Successive edits to a minibinder against a bacterial aminoglycoside nucleotidyltransferase

The target is an aminoglycoside nucleotidyltransferase from Bacteria, a family of enzymes that inactivate aminoglycoside antibiotics by attaching a nucleotide to them. The sequence considered here may be one domain of the protein.

Target sequence: MSRINPEDVVDFYKSLENLGIKIWIDGGFSVDALLGEQTRKHLDLDIAINQEDMVSLVRFLATEGYKEIRRDNEYNLVFGDKIGREIDIHAFISDKEGNIVGGIMYPTQSLTGLGTINGHLVRCISPEHMVKFLAQWVHKHPHKYLYVISSLCQKFSIEYPKEYIDVKKLY

The binder is an 80-residue helical minibinder.

Starting design: EDELFDIVRRIGKLSPADMEKVREFLQSFYDVEDDGEDDDDAEALKKLVFDVAKKARGDPAKYKELLSRLQEILDEAAQQ

This is the structural model for those sequences.
Amino acid sequence: MSRINPEDVVDFYKSLENLGIKIWIDGGFSVDALLGEQTRKHLDLDIAINQEDMVSLVRFLATEGYKEIRRDNEYNLVFGDKIGREIDIHAFISDKEGNIVGGIMYPTQSLTGLGTINGHLVRCISPEHMVKFLAQWVHKHPHKYLYVISSLCQKFSIEYPKEYIDVKKLY
Amino acid sequence: EDELFDIVRRIGKLSPADMEKVREFLQSFYDVEDDGEDDDDAEALKKLVFDVAKKARGDPAKYKELLSRLQEILDEAAQQ
């Protein structure tokens, strides 16, 4: 049962776009965006943001009733509101060529995904990098990730990772 | 499309009542317990399906029975 639903994600994304704050949808909602449908309920919304926009983002979140509830490090903050919706923020540092050189070290080409949530176009993680990431964890959560990896590989013509093949054999 | 993946996708769309039918079947099929790891009912049920499928994997007749029975339950749920 997700505390943030797709409608919340779209409202949040649009509000940030209107303020000139650029984000990328990450995590479970990035998978959903790439596939064009919600694959499961998600506990929180993961986003990537350039560190230079963090102050503006935090100010906006405060106006929406969010407060910092956890800080894993200076680049990974979690904000929650009164009804328990959570936004997990991952801040990266880029150089003037757009390469990620600090903060949360997203692979440089990973921030190139485009997808839809409730028909609204969003920036997200690329399908190739989502597959690579999910493959690292498929052994722990095969019920969550096997069919998602399969769907992404089929939709985007991506070669099935070895981790997927190895785990799929067990089922 | 893989039969197990089809089942997992369809479980995500079930009503709570229909999820309970699936859970009761799985528990009767093998004496297994849901370990309560996931706080989402649908995700917990998908995990139980995978656990039972893995346990049945070594017995082709039992595995085929498992998938066939799950598909029957899901088909009946879709008619309602």

No experimental measurement enters this account: the structures and the effects on binding are both products of computation.

The modelled site combines a greasy, aromatic surface with a basic one. Target helices contribute Pro142, His143, Lys144, Leu146, Tyr147, Ser150, Ser151, Tyr164 and Lys168; loops add Arg40 and Tyr171, the last residue of the sequence shown. The starting binder meets this surface mainly with its first and third helices. Phe5 and Phe50 cover the greasy patches, Asp2 and Asp38 form salt bridges with Lys168 and Lys144, and Tyr63, on the fourth helix, reaches Tyr171. Each mutant below is compared with the reference, the best design so far, which at first is the starting design.

1. The first mutant carries aspartate in place of Glu43 and lysine in place of Arg57, both on the third helix. It is predicted to bind better than the reference and replaces it. Glu43 rests against the target's Arg40, whereas Asp43 lies against Lys144; Lys57 keeps the contact that Arg57 makes with Tyr171. Both edits preserve charge, and an acid near Lys144 is plausibly favorable, but the pair does not show which edit matters.

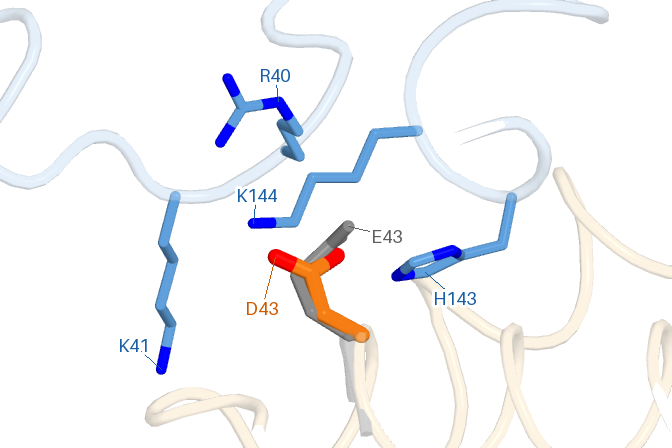
The edit of Glu43 to aspartate, with the old side chain in gray, the new one in orange and target residues Arg40, Lys41, His143 and Lys144 in blue. Here and below, any dashes link polar atoms that lie close in one sampled model; a bond that most other predictions lack is treated as absent in the text.

2. The next mutant has lysine in place of Arg9, threonine in place of Asp39, leucine in place of Phe50 and arginine in place of Lys54. The modelled interface deteriorates severely, and the reference stands. Lys9 gains a salt bridge with the target's Glu37 but loses the hydrogen bond to Ser151. Leu50 no longer reaches Leu146, Thr39 has no lasting partner, and Tyr63 loses its packing against Tyr171. Arg54 adds a contact with Leu170. The smaller, non-aromatic side chain at position 50 may contribute, though four edits cannot be separated.

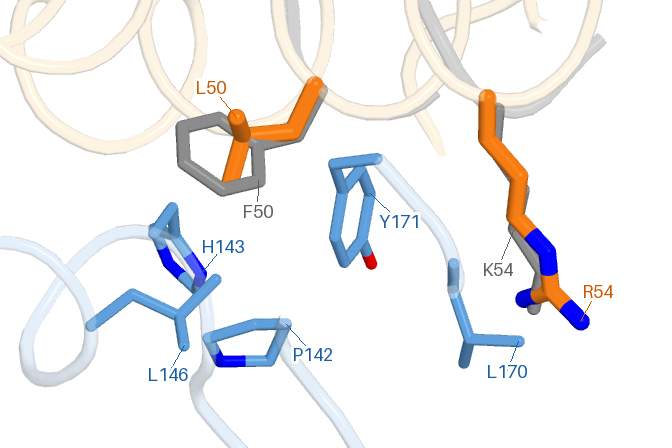
The edits of Phe50 to leucine and Lys54 to arginine, near target residues Pro142, His143, Leu146, Leu170 and Tyr171.

3. A single edit follows: glutamine in place of Leu4, on the first helix. The mutant is predicted to bind far worse, so the reference is unchanged. Leu4 makes only a light contact with the target's Tyr171, and the model offers no dependable placement for Gln4. A polar side chain probably suits this greasy spot poorly, yet so faint a contact does not by itself account for so large a loss.

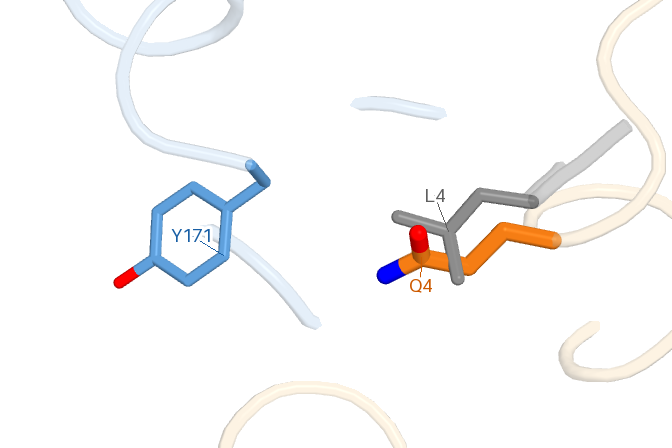
The edit of Leu4 to glutamine, beside target residue Tyr171.

4. Glycine in place of Asp40 and lysine in place of Phe50 make up the next mutant. Its predicted binding is far worse, and the reference is retained. In the reference, Asp40 lies against the target's Lys41, while Phe50 covers Pro142, His143, Leu146 and Tyr171. The mutant's own arrangement is too uncertain to read. A likely difficulty is the charge that Lys50 brings to a largely greasy, aromatic patch, although the loss of Asp40 may also count.

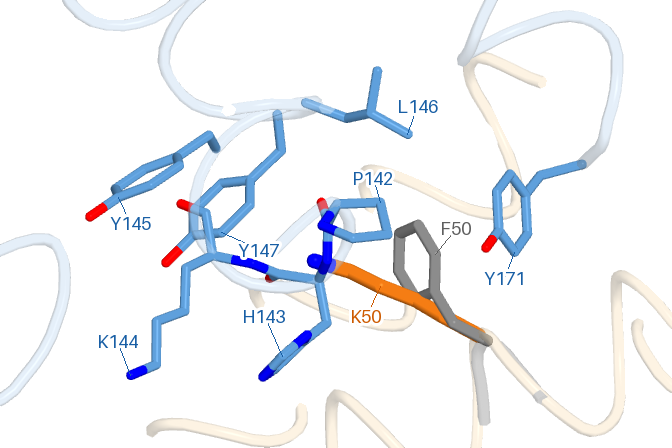
The edit of Phe50 to lysine, laid onto the earlier design's pose, with target residues Pro142, His143, Lys144, Tyr145, Leu146, Tyr147 and Tyr171.

5. This mutant combines serine in place of Asp2, phenylalanine in place of Leu4, asparagine in place of Asp39 and leucine in place of Phe50. Again the modelled interface deteriorates greatly, leaving the reference as it was. Asp2 forms a salt bridge with the target's Lys168 in the reference, which an uncharged serine cannot reproduce; Asn39 likewise gives up a negative charge, close to Arg3. The new complex is not modelled reliably, so the share of each edit stays open.

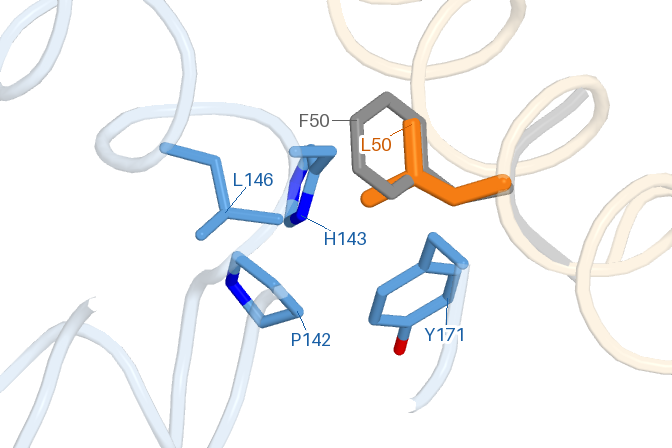
The edit of Phe50 to leucine, near target residues Pro142, His143, Leu146 and Tyr171.

6. One edit is made here: arginine in place of Lys46, on the third helix. The modelled interface improves, and this mutant becomes the reference. Lys46 touches the target's His143 and hydrogen-bonds to Tyr147; Arg46 keeps the first contact and loses the second, while the binder's Asp38 now also meets His143. The gain belongs to this edit alone. Perhaps arginine's larger charged group suits the aromatic surroundings better, but the contacts do not prove it.

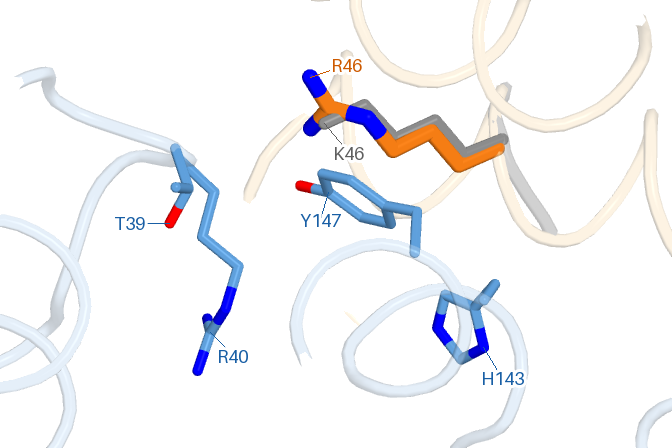
The edit of Lys46 to arginine, near target residues Thr39, Arg40, His143 and Tyr147.

7. Four edits come together: leucine in place of Asp2, glutamate in place of Asp43, alanine in place of Arg46 and glutamate in place of Lys54. The mutant is predicted to bind far worse than the reference, which is kept. There, Asp2 and Asp43 form salt bridges with the target's Lys168 and Arg40, Arg46 lies against His143, and Lys54 covers Leu170 and Tyr171. No trustworthy arrangement replaces these contacts. Removing the charge at position 2 may well cost the salt bridge to Lys168.

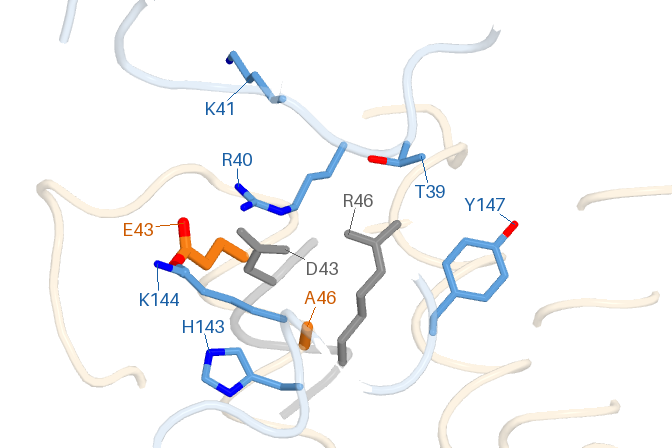
The edits of Asp43 to glutamate and Arg46 to alanine, near target residues Thr39, Arg40, Lys41, His143, Lys144 and Tyr147.

8. The following mutant bears phenylalanine in place of Leu4, serine in place of Asp39, glutamine in place of Arg46 and glutamate in place of Phe50. It too is expected to bind far worse, and the reference holds. Asp39 has a salt bridge with the target's Arg3 as well as a hydrogen bond from its own backbone; Phe50 spans the patch from Pro142 to Tyr171. The mutant's pose is unresolved, but a charged Glu50 is a probable mismatch for that patch.

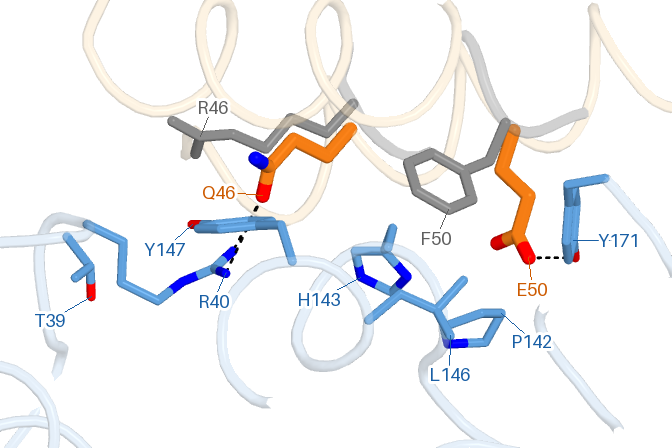
The edits of Phe50 to glutamate and Arg46 to glutamine, near target residues Thr39, Arg40, Pro142, His143, Leu146, Tyr147 and Tyr171.

9. Asparagine in place of Asp39 and histidine in place of Arg46 are tested as a pair. A large deterioration is predicted, and the reference remains. Asn39 loses touch with the target's Arg3, and His46 moves from His143 to Tyr147. Nearby, Asp38 gives up His143 and its salt bridge with Lys144, and Asp40 leaves Lys41. Lys13 gains a salt bridge with Glu37. The loss of negative charge at position 39 offers a partial explanation at most.

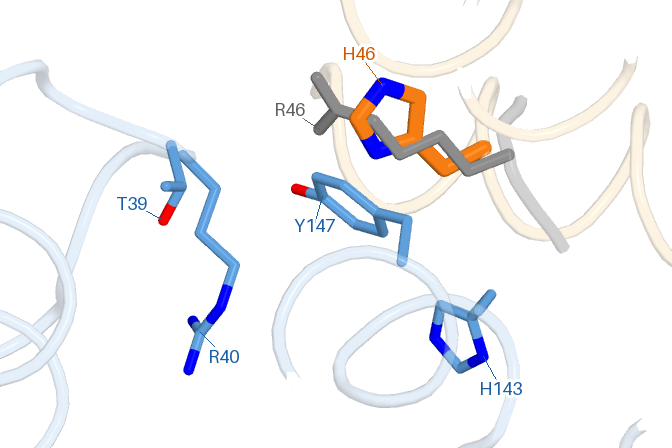
The edit of Arg46 to histidine, near target residues Thr39, Arg40, His143 and Tyr147.

10. In this mutant, leucine stands in place of both Arg9 and Phe50. The modelled interface is far worse, so the reference does not change. Leu9 still touches the target's Tyr147 but cannot hydrogen-bond to Ser151, and Leu50 retains only His143 and Tyr171. Phe5 also loses Ser150. New polar contacts appear, among them a salt bridge from Lys13 to Glu37, without rescuing the prediction. Lost polarity at position 9 and lost bulk at position 50 are both plausible causes.

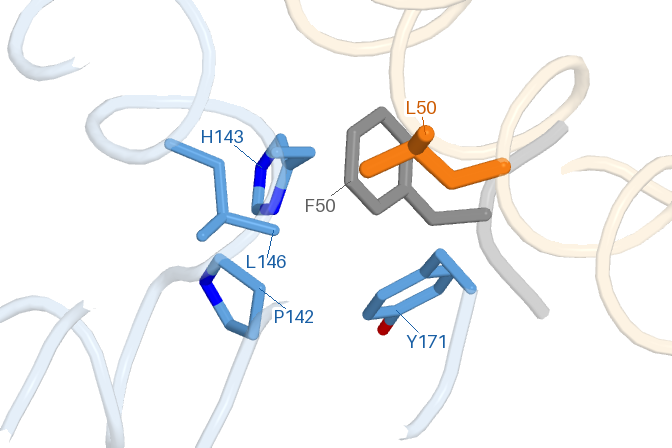
The edit of Phe50 to leucine, near target residues Pro142, His143, Leu146 and Tyr171.

11. The edits now are leucine in place of Phe5, threonine in place of Val8, lysine in place of Arg46 and glutamate in place of Lys57. Predicted binding falls far below that of the reference, which survives. Leu5 loses only Ser150 among the target residues Phe5 covers, Thr8 stays against Tyr147, and Lys46 regains a hydrogen bond to Tyr147. Glu57, by contrast, gives up Tyr171 for faint contacts with Lys169 and Leu170, and Tyr63 leaves Tyr171 too. The weakened contact with Tyr171 is a possible reason.

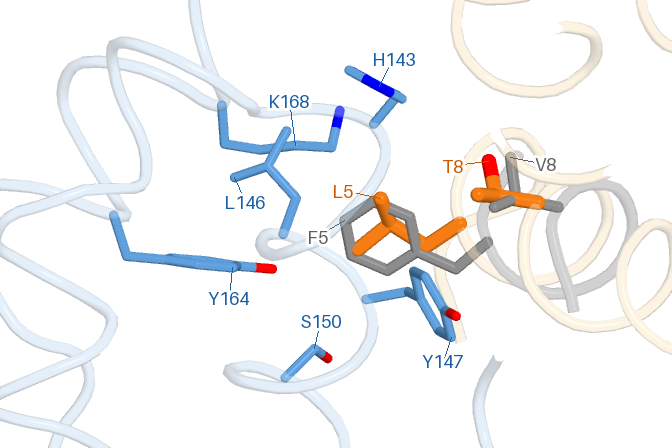
The edits of Phe5 to leucine and Val8 to threonine, near target residues His143, Leu146, Tyr147, Ser150, Tyr164 and Lys168.

12. Isoleucine in place of Lys54 is paired with glutamate in place of Lys57. The outcome is a far worse predicted interface and an unchanged reference. Ile54 keeps its neighbors, the target's Leu170 and Tyr171, so its contacts alone reveal no fault. Glu57 loses Tyr171 and has only a slight contact with Leu170; Tyr63 also withdraws from Tyr171. Poorer cover of Tyr171 may again contribute.

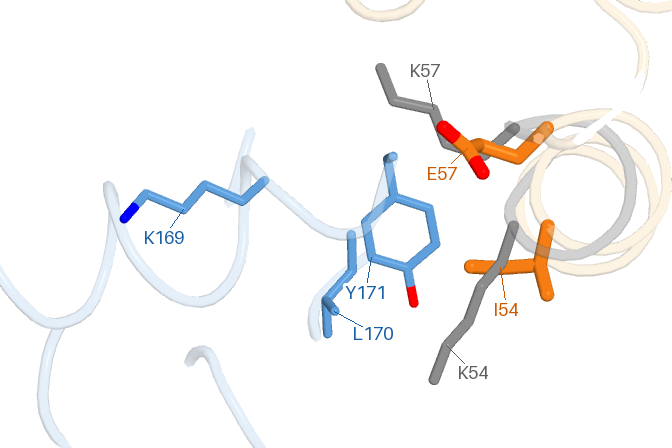
The edits of Lys54 to isoleucine and Lys57 to glutamate, near target residues Lys169, Leu170 and Tyr171.

13. Next come valine in place of Leu4 and histidine in place of Lys47. This mutant is predicted to bind far worse, and the reference persists. Val4, being smaller, has a fainter hold on the target's Tyr171, from which Tyr63 also retreats. His47 stays against His143, while Arg46 shifts from His143 to Tyr147. The reduced size at position 4 is a reasonable suspect, but the histidine edit is not cleared.

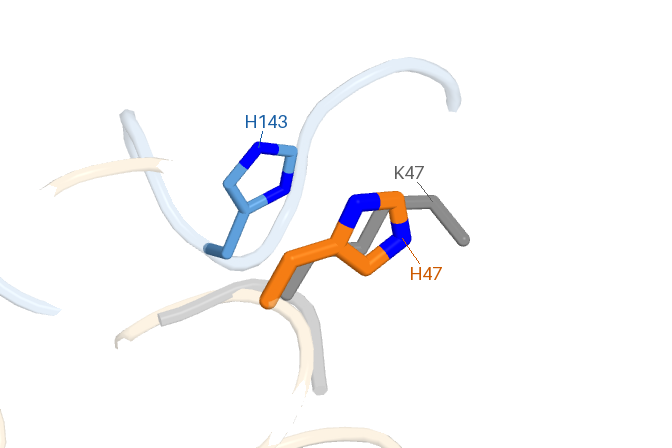
The edit of Lys47 to histidine, near target residue His143.

14. Leucine in place of Lys57 is the only edit here. The modelled interface deteriorates, though less drastically than in the preceding mutant, and the reference is kept. Leu57 retains the target's Tyr171 and even adds Leu170. The contacts therefore do not explain the loss; they show only that more greasy contact is no guarantee of better predicted binding.

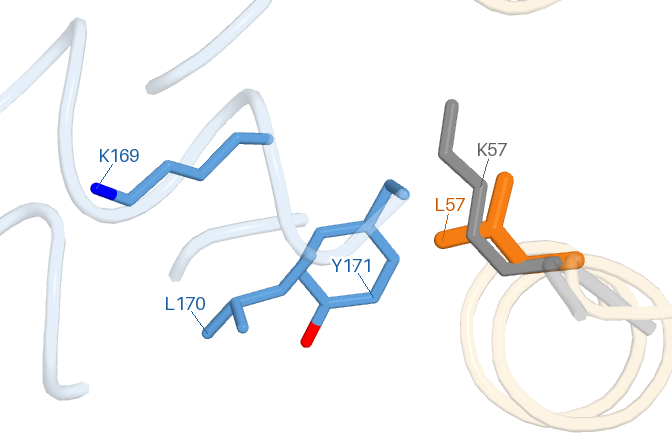
The edit of Lys57 to leucine, near target residues Lys169, Leu170 and Tyr171.

15. Aspartate replaces two residues of the first helix, standing in place of Phe5 and of Val8. Predicted binding is far worse, with no change of reference. Asp5 gains a salt bridge with the target's Lys168 and a hydrogen bond to Tyr164, but abandons Leu146 and Ser150. Asp8 touches His143 and Tyr147. Arg9 loses its hydrogen bond to Ser151, and Arg46 comes near the like-charged Arg40. The new polar bonds probably do not repay the lost greasy cover.

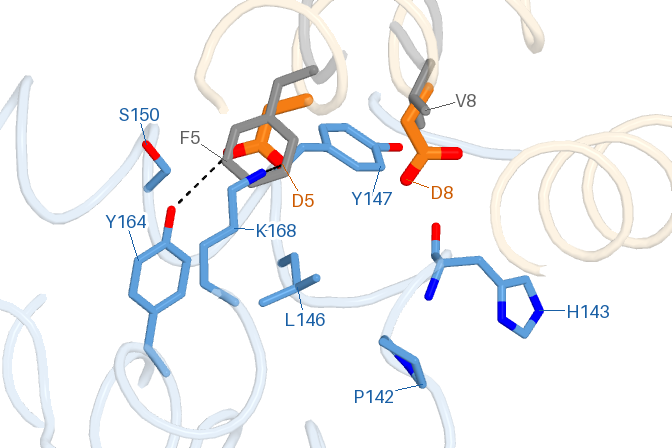
The edits of Phe5 and Val8 to aspartate, near target residues Pro142, His143, Leu146, Tyr147, Ser150, Tyr164 and Lys168.

16. Asparagine in place of Phe5 accompanies histidine in place of Asp38. The mutant is predicted to bind worse, and the reference stays. Asn5 hydrogen-bonds to the target's Tyr164 but loses Leu146, Ser150 and Lys168. His38 has no stable partner, where Asp38 engages His143 and Lys144. Asp39 forms new salt bridges with Arg40 and Lys144, which may soften the loss. Reduced greasy cover and a missing acid are both likely contributors.

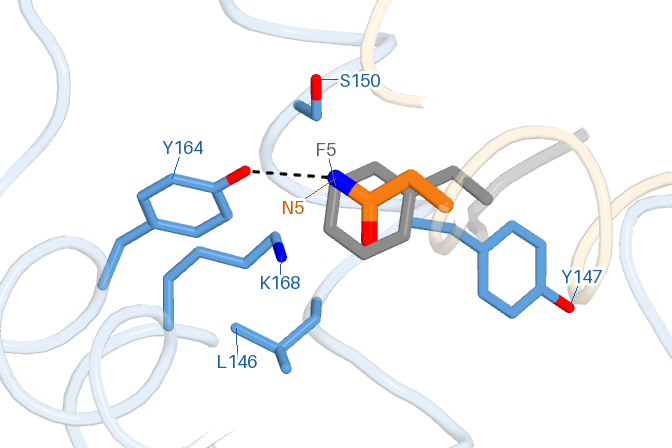
The edit of Phe5 to asparagine, near target residues Leu146, Tyr147, Ser150, Tyr164 and Lys168.

17. This mutant has methionine in place of Glu1, leucine in place of Phe5, glutamate in place of Asp38 and alanine in place of Leu74. The modelled interface improves, and the mutant becomes the reference. Met1 gains the target's Ser150 and Ser151, while Leu5 gives up only Ser150. Glu38 preserves the contacts of Asp38 with His143 and Lys144; position 74 has no steady target contact before or after. Lys13 also gains a salt bridge with Glu37. Met1 may compensate for the smaller Leu5, but the credit cannot be divided.

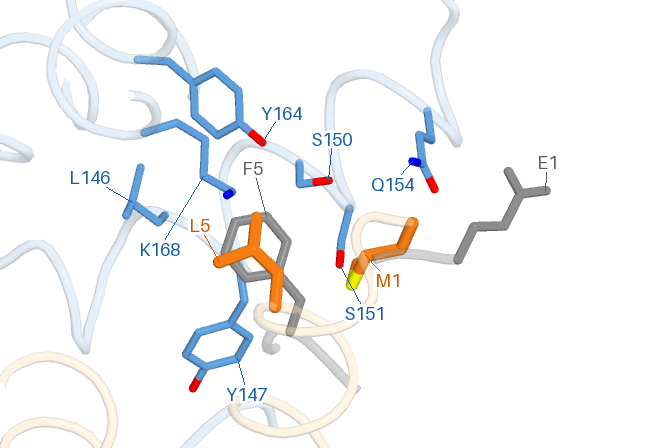
The edits of Phe5 to leucine and Glu1 to methionine, near target residues Leu146, Tyr147, Ser150, Ser151, Gln154, Tyr164 and Lys168.

18. Alanine in place of Val8 is joined by histidine in place of Tyr63. Predicted binding is essentially level with the reference, which is therefore not replaced. Ala8 still touches the target's Tyr147. His63 keeps the side-chain hydrogen bond to the backbone of Tyr171 but loses the packing against that residue, and Arg46 regains His143. These small exchanges may offset one another.

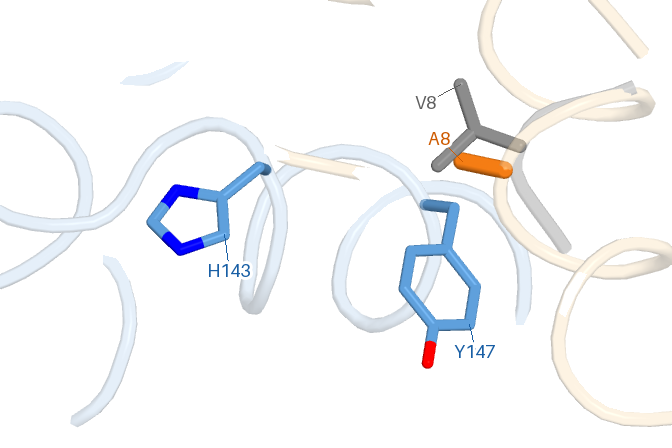
The edit of Val8 to alanine, near target residues His143 and Tyr147.

The best design overall is the mutant of paragraph 17, which is predicted to bind far better than the starting design.

Final design: MDELLDIVRRIGKLSPADMEKVREFLQSFYDVEDDGEEDDDADALRKLVFDVAKKAKGDPAKYKELLSRLQEIADEAAQQ

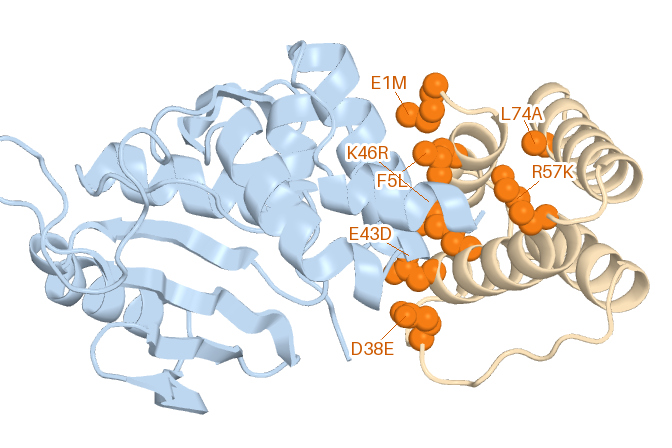
The whole final complex, with the target in pale blue, the binder in pale orange and the side chains that differ from the start as orange spheres.

Taken together, the predictions favor a binder that pairs greasy cover with well-placed charge. Position 50 appears to want phenylalanine against Pro142, His143, Leu146 and Tyr171: leucine, lysine and glutamate all occur in much poorer mutants, though never alone. Position 4 favors leucine; glutamine fails there by itself, while valine and phenylalanine do so only in company. Position 5 needs greasy cover, and leucine can serve in the right context, as its two opposite outcomes show. Position 8 seems to tolerate alanine.

Acids suit the basic rim of the target: Asp2 toward Lys168, Glu38 toward Lys144, Asp39 toward Arg3 and Asp43 toward Arg40 and Lys144. Uncharged replacements at positions 2 and 39 appear only in far worse mutants, always alongside other edits. Arginine at position 46 has the clearest support, since that edit improves the prediction alone. Lysine is favored at position 57, where leucine alone is worse and glutamate occurs only in much worse combinations. The predictions advise against polar or charged side chains on the greasy patches, and against judging an edit by its number of contacts alone.